Biochemist: A lone phenylalanine stands among arginines in the helical site on our target, an HPF/RaiA family ribosome-associated protein from Betaproteobacteria.

The target sequence is MQILFKSRHPDAALMREAVERRVRFALRRLKALVPRADVQLADVNGPRGGLDKRCQIELRTDGAGSVVVSSAAKDWRTALDEALARAARHVLRTMRRATPARRPRRNPPALEA

The starting nanobody, numbered sequentially, is EVQLQASGGGLVQPGGSLRLSCAASGITDDIGYMSWYRQAPGKQREVVATIYAGIPLYYQDSVEGRFTISRDMAKNTVYLQMNSLKPEDTAVYFCNAETYDGDGVEYWGQGTQVTVSS

The two are predicted to dock like this:
Amino acid sequence: MQILFKSRHPDAALMREAVERRVRFALRRLKALVPRADVQLADVNGPRGGLDKRCQIELRTDGAGSVVVSSAAKDWRTALDEALARAARHVLRTMRRATPARRPRRNPPALEA
Amino acid sequence: EVQLQASGGGLVQPGGSLRLSCAASGITDDIGYMSWYRQAPGKQREVVATIYAGIPLYYQDSVEGRFTISRDMAKNTVYLQMNSLKPEDTAVYFCNAETYDGDGVEYWGQGTQVTVSS
Repeated sequence: MQILFKSRHPDAALMREAVERRVRFALRRLKALVPRADVQLADVNGPRGGLDKRCQIELRTDGAGSVVVSSAAKDWRTALDEALARAARHVLRTMRRATPARRPRRNPPALEA
Repeated sequence: EVQLQASGGGLVQPGGSLRLSCAASGITDDIGYMSWYRQAPGKQREVVATIYAGIPLYYQDSVEGRFTISRDMAKNTVYLQMNSLKPEDTAVYFCNAETYDGDGVEYWGQGTQVTVSS
């Protein structure tokens, strides 16, 4: 899985490894379906003038095109996790619709433990 | 380290409802995935539903539309609302959590029995 991380945050270099590790963890059950993830983090103004973090994720798939989602939260960890979860759900829903009611060949759902 | 305590099982008639709860304690902000599994007599343990960051990701086909997984992030508790229960849903239900620390170390709760019978 290829991960591209973009951020204009002053600490971007310090965040890169932590962000990439978290992306690999959250998407590890989908890695056969998602060869590339593009992640952007930015600061945004929150309600009542507070700063929130915004995360945008684009997941590129081999057969279902791209999924783009965005989430905002008080911290980058929460924003990233919510965006990852929404993106993963969209990928899983797309795969299930495209292959209705049949046994997975050799690529079962990545969320099985 | 995470500890999981599952509860809410019981005996119910077909068509009835139950709500399972799984309370997480310990270092709960390190939890990524939470799941419900079930194991019926003579069968392998199987995943029923999975949630990540408060967003449901997966339901087994046989329960989709009848079961709902949810998580209360403030209480660190995951739920499984089970509606329209069928005899085929009879099993021991287990909750599971995966943490970011240790690259996806899994923790299991003790099972809670669900029995659907006339």

Structural biologist: That is the target's Phe25. Every structure and binding outcome here is computed, not measured.

Biochemist: What does I55P do in the binder's CDR2?

Structural biologist: Ile55 rests against the target's Ala85, Arg86 and Arg89. The change is predicted to be strongly deleterious. No reliable pose emerges, perhaps because proline constrains the loop and offers less hydrophobic reach.

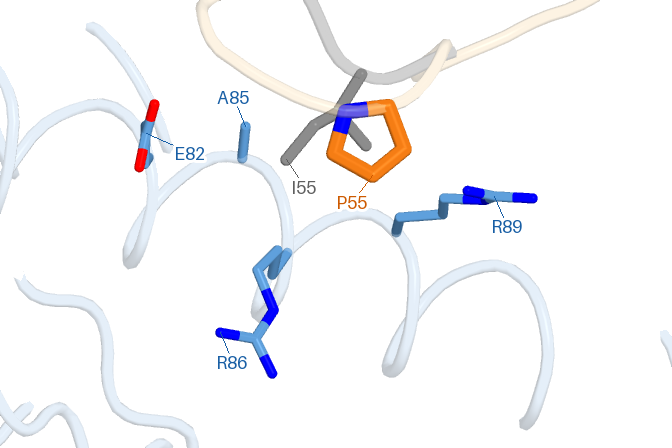
I55P near target Glu82, Ala85, Arg86 and Arg89, with the old side chain gray, the new one orange and target residues blue. Each close-up shows one of several predicted models, with close polar atoms joined by dashes; some don't hold up in repeat predictions, and the text doesn't count them.

Biochemist: And L57I, also in CDR2?

Structural biologist: Leu57 lies against the target's Ala85 and Arg89. This mutant outperforms the start in silico and becomes the current lead. Isoleucine keeps those partners, but the pose shifts and binder Glu106 gains a salt bridge to target Arg29. Branching nearer the backbone may seat the loop better.

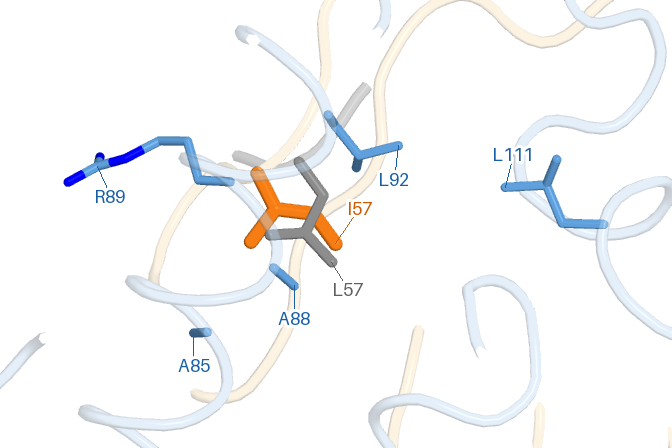
L57I beside target Ala85, Ala88, Arg89, Leu92 and Leu111.

Biochemist: What about E106Y in CDR3?

Structural biologist: Glu106 forms salt bridges with the target's Arg29 and Arg106. The mutant underperforms in silico. Tyrosine touches and hydrogen-bonds to Arg106, and binder Glu98 gains contact with target Phe25, but these apparently cannot replace the charge pairing.

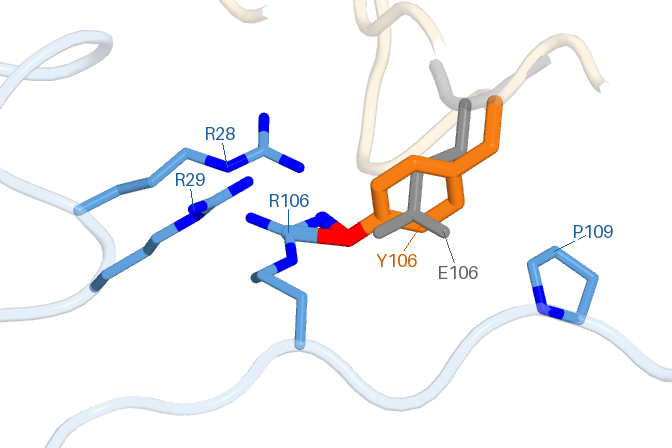
E106Y with target Arg28, Arg29, Arg106 and Pro109.

Biochemist: How does I57N+Y100K fare?

Structural biologist: Ile57 contacts the target's Ala85 and Arg89, while Tyr100 in CDR3 leans on target Phe25 and Arg22, hydrogen-bonding to the latter. The pair is predicted to be severely deleterious, with no dependable pose. Lost hydrophobic surface or a positive charge near Arg22 could be responsible.

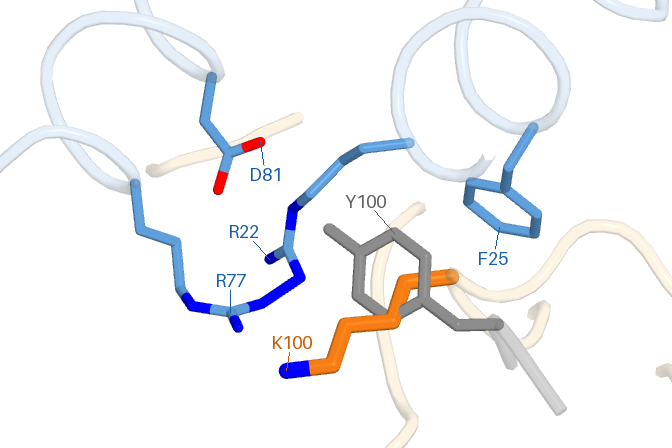
Y100K laid onto the earlier design's pose, near target Arg22, Phe25, Arg77 and Asp81.

Biochemist: Take Y52L+T99V.

Structural biologist: Tyr52 in CDR2 nestles against the target's Phe25, Ala26, Asp81 and Ala85 and hydrogen-bonds to Asp81. Thr99 in CDR3 only grazes Phe25. In silico, the mutant underperforms by a wide margin and yields no trustworthy pose. Tyr52 has more to lose, though this pairing cannot separate the changes.

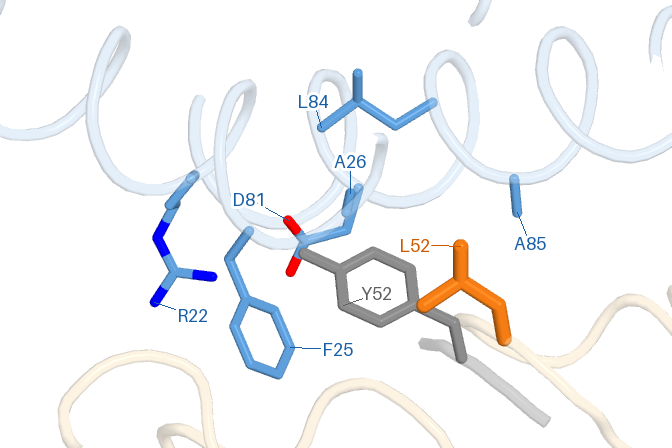
Y52L among target Arg22, Phe25, Ala26, Asp81, Leu84 and Ala85.

Biochemist: What happens with E98R?

Structural biologist: Glu98 in CDR3 makes salt bridges to the target's Arg28 and Arg29. Reversing its charge is predicted to be highly deleterious. The binder finds no convincing placement, probably because attraction turns into repulsion.

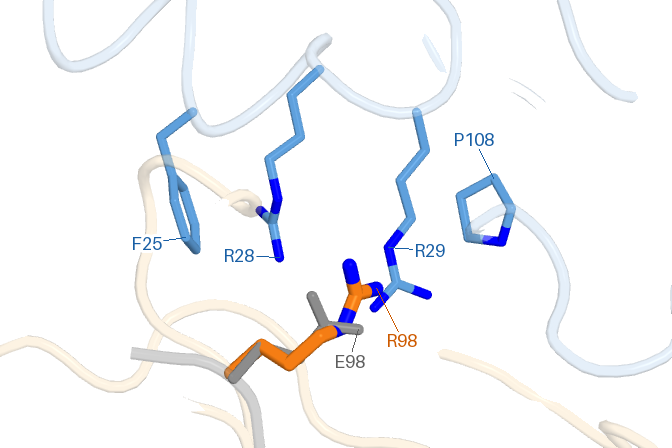
E98R laid onto the earlier design's pose, near target Phe25, Arg28, Arg29 and Pro108.

Biochemist: And G104L, further along CDR3?

Structural biologist: Gly104 just brushes the target's Phe25 and Arg28. This mutant underperforms the current lead in silico. Leucine settles against Arg28, but the pose shifts and binder Tyr100 loses its hydrogen bond and packing with target Arg22. The loop may need glycine's small size or flexibility.

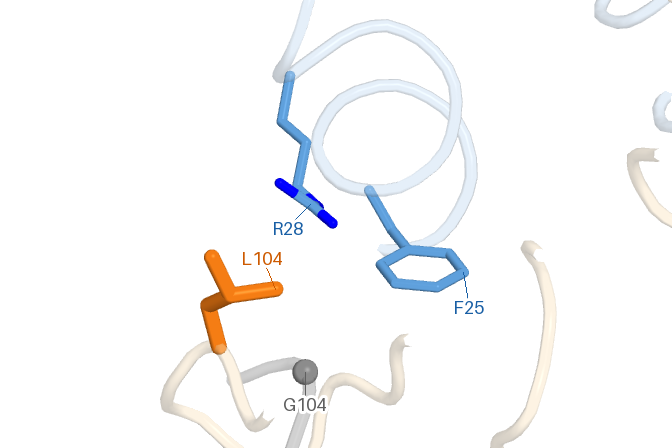
G104L beside target Phe25 and Arg28.

Biochemist: What does Y100W do?

Structural biologist: Tyr100 touches the target's Arg22 and Phe25, with a hydrogen bond to Arg22. The change is predicted to be deleterious. Tryptophan touches both without that bond, the pose shifts, and binder Glu106 loses its bridge to target Arg29. The bulkier ring may push CDR3 out of place.

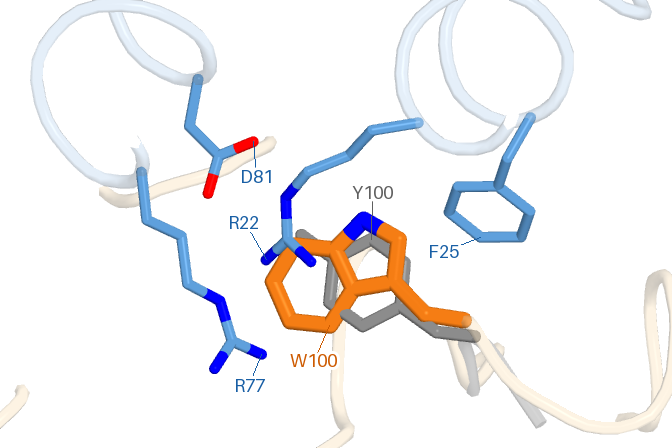
Y100W near target Arg22, Phe25, Arg77 and Asp81, with the old binder laid onto the new pose.

Biochemist: How about Y52K?

Structural biologist: Tyr52 spans the target's Phe25, Ala26, Asp81 and Ala85. The mutant underperforms heavily in silico, without a credible pose. Lysine could in principle pair with Asp81, but it probably fills this largely nonpolar space poorly and brings positive charge to an arginine-rich surface.

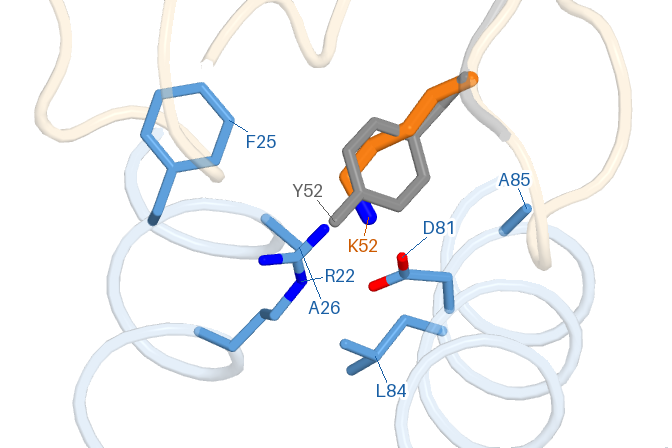
Y52K laid onto the earlier design's pose, among target Arg22, Phe25, Ala26, Asp81, Leu84 and Ala85.

Biochemist: In CDR1, what about Y33F?

Structural biologist: Tyr33 sits against the target's Phe25 and Ala26 and hydrogen-bonds to the Ala26 backbone. The change is predicted to be beneficial, and the current lead now carries it with L57I. Phenylalanine keeps the ring contacts without the hydrogen bond. Perhaps that bond never repays the cost of stripping water from the hydroxyl.

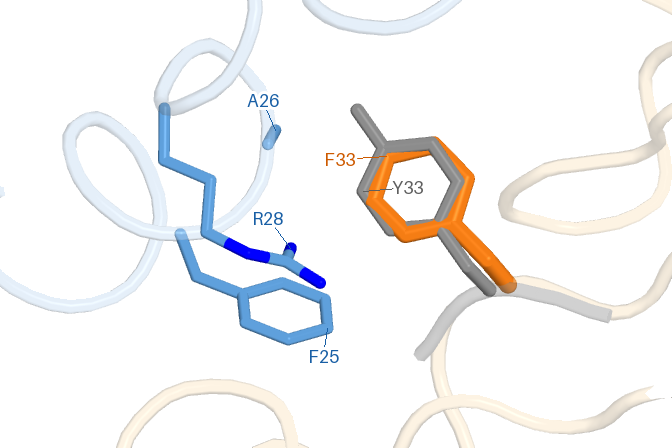
Y33F with target Phe25, Ala26 and Arg28.

Biochemist: And Y52L alone, on that background?

Structural biologist: Tyr52 still hydrogen-bonds to the target's Asp81 and touches Phe25, Ala26 and Ala85. A strongly deleterious effect is predicted. Leucine reaches only Leu84 and Ala85, while binder Tyr100 switches its hydrogen bond from target Arg22 to Asp81. Leucine seems too short to link Phe25 with Asp81.

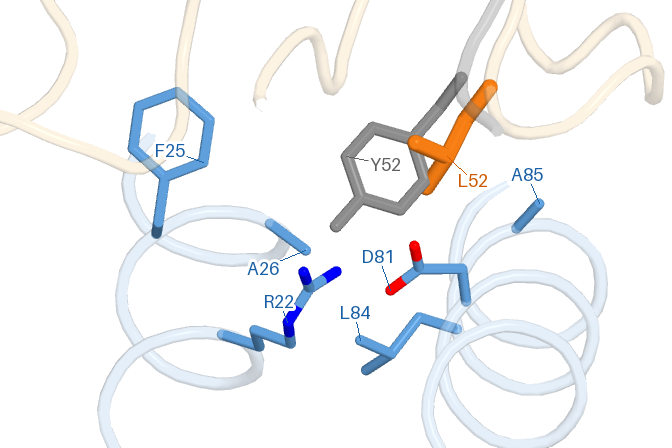
Y52L with target Arg22, Phe25, Ala26, Asp81, Leu84 and Ala85.

Biochemist: What of Y52H?

Structural biologist: This replaces the same ring and its hydrogen bond to the target's Asp81. In silico, the mutant underperforms drastically, and no reliable pose forms. Histidine is aromatic and can hydrogen-bond, but is smaller and more polar. With leucine and lysine, it suggests that tyrosine's length, broad face and hydroxyl matter in combination.

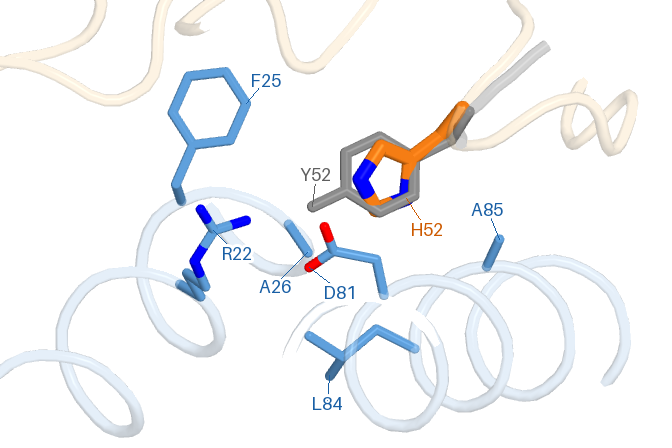
Y52H among target Arg22, Phe25, Ala26, Asp81, Leu84 and Ala85.

Biochemist: How does T99I+D101S in CDR3 compare?

Structural biologist: Thr99 skims the target's Phe25, and Asp101 has no lasting target contact. The mutant outperforms in silico, so both changes join the current lead. Ile99 also only skims Phe25 and Ser101 has no steady partner, so contacts do not explain the gain, and neither change can be credited alone.

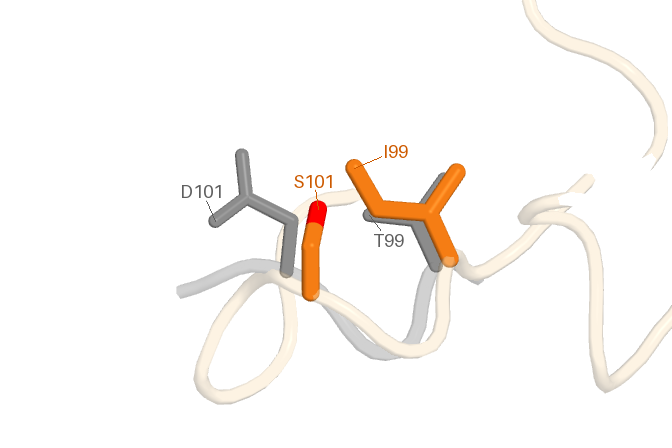
T99I+D101S, with no target residue close enough to be drawn.

Biochemist: Suppose we make F33Y+I99T.

Structural biologist: Phe33 touches the target's Phe25 and Ala26, and Ile99 grazes Phe25. Restoring both original residues is predicted to be deleterious. Tyr33 regains its bond to the Ala26 backbone, Thr99 remains marginal, and the pose shifts. This fits the earlier preference for Phe33, though position 99 may contribute too.

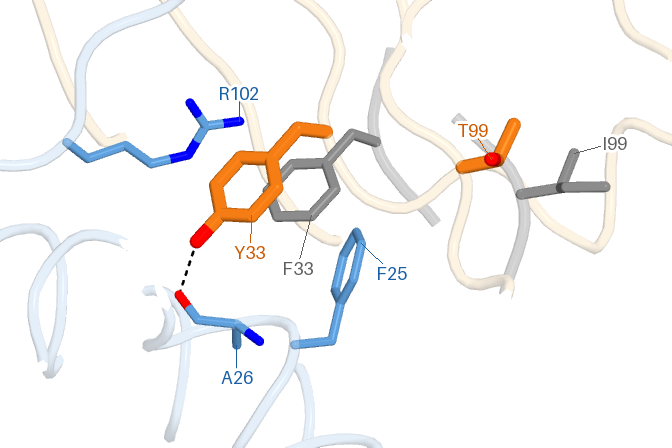
F33Y+I99T near target Phe25, Ala26 and Arg102.

Biochemist: And Y100F+D103E?

Structural biologist: Tyr100 contacts the target's Phe25 and hydrogen-bonds to Arg22, while Asp103 in CDR3 has no consistent partner. The pair is predicted to be neutral, so the current lead stays. Phe100 lies against target Arg21, Arg22 and Phe25, and Glu103 forms a backbone hydrogen bond with target Arg28. The hydroxyl may be dispensable, or the new contacts may offset its loss.

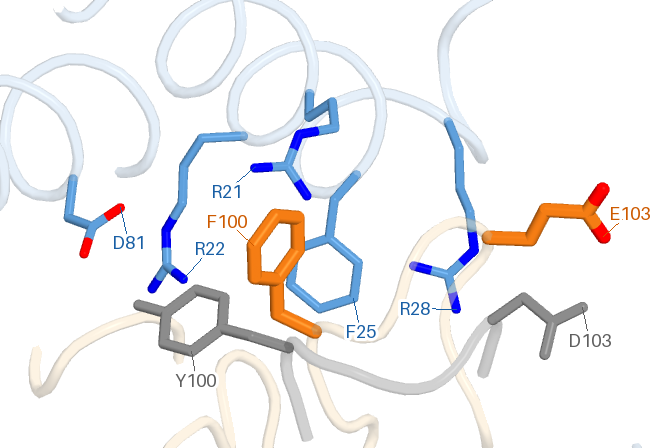
Y100F+D103E with target Arg21, Arg22, Phe25, Arg28 and Asp81.

Biochemist: What does I57E+E106R do?

Structural biologist: Ile57 rests on the target's Ala85 and Arg89, and Glu106 pairs with target Arg29. The mutant underperforms sharply in silico. It adopts a different pose, with Glu57 bridging to target Arg21 and Arg77, and binder Arg106 to target Glu82 and Glu112. The new charges probably suit the original site poorly, and their alternative partners do not compensate.

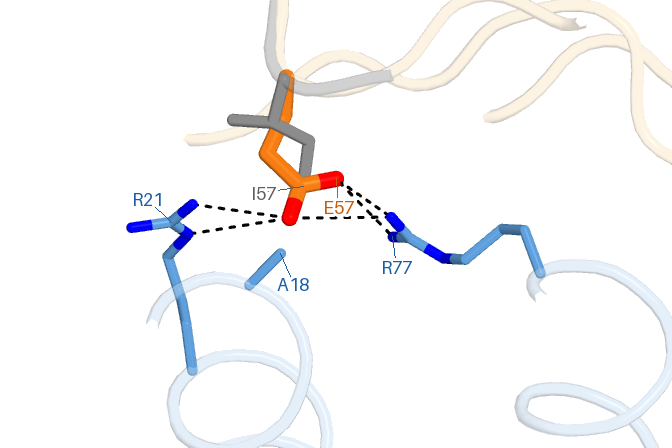
I57E near target Ala18, Arg21 and Arg77, with the old binder laid onto the new pose.

Biochemist: Which design comes out best overall?

Structural biologist: The one carrying Y33F+L57I+T99I+D101S. It far outperforms the start in silico, although its predicted interface is only moderately confident.

Its sequence is EVQLQASGGGLVQPGGSLRLSCAASGITDDIGFMSWYRQAPGKQREVVATIYAGIPIYYQDSVEGRFTISRDMAKNTVYLQMNSLKPEDTAVYFCNAEIYSGDGVEYWGQGTQVTVSS

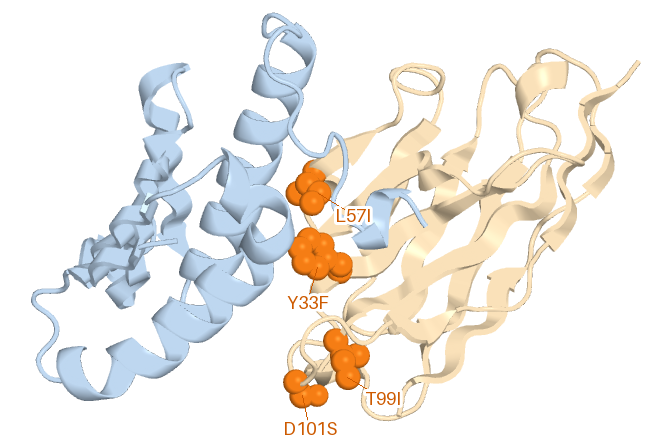
The whole final complex, with the target pale blue, the binder pale orange and side chains that differ from the start as orange spheres.

Biochemist: So what does this target want from a binder?

Structural biologist: The predictions favor aromatic rings around the target's Phe25: phenylalanine at binder position 33, tyrosine at 52 reaching target Asp81, and tyrosine at 100, or possibly phenylalanine. They favor isoleucines at 55 and 57 against target Ala85, and glutamates at 98 and 106 facing the target's Arg28 and Arg29 patch. The framework's Asp61 and Glu64 also pair with target Arg96, though their importance is untested, and Ile99 with Ser101 is favored only as a pair.

The predictions argue against replacing Tyr52, removing the acids at 98 and 106, putting proline at 55, or adding bulk at 100 or 104. Polar residues at 57 also look unfavorable, though they appear only alongside other changes. An extra hydrogen bond or salt bridge is no guarantee of better predicted binding, especially when it comes with a displaced pose.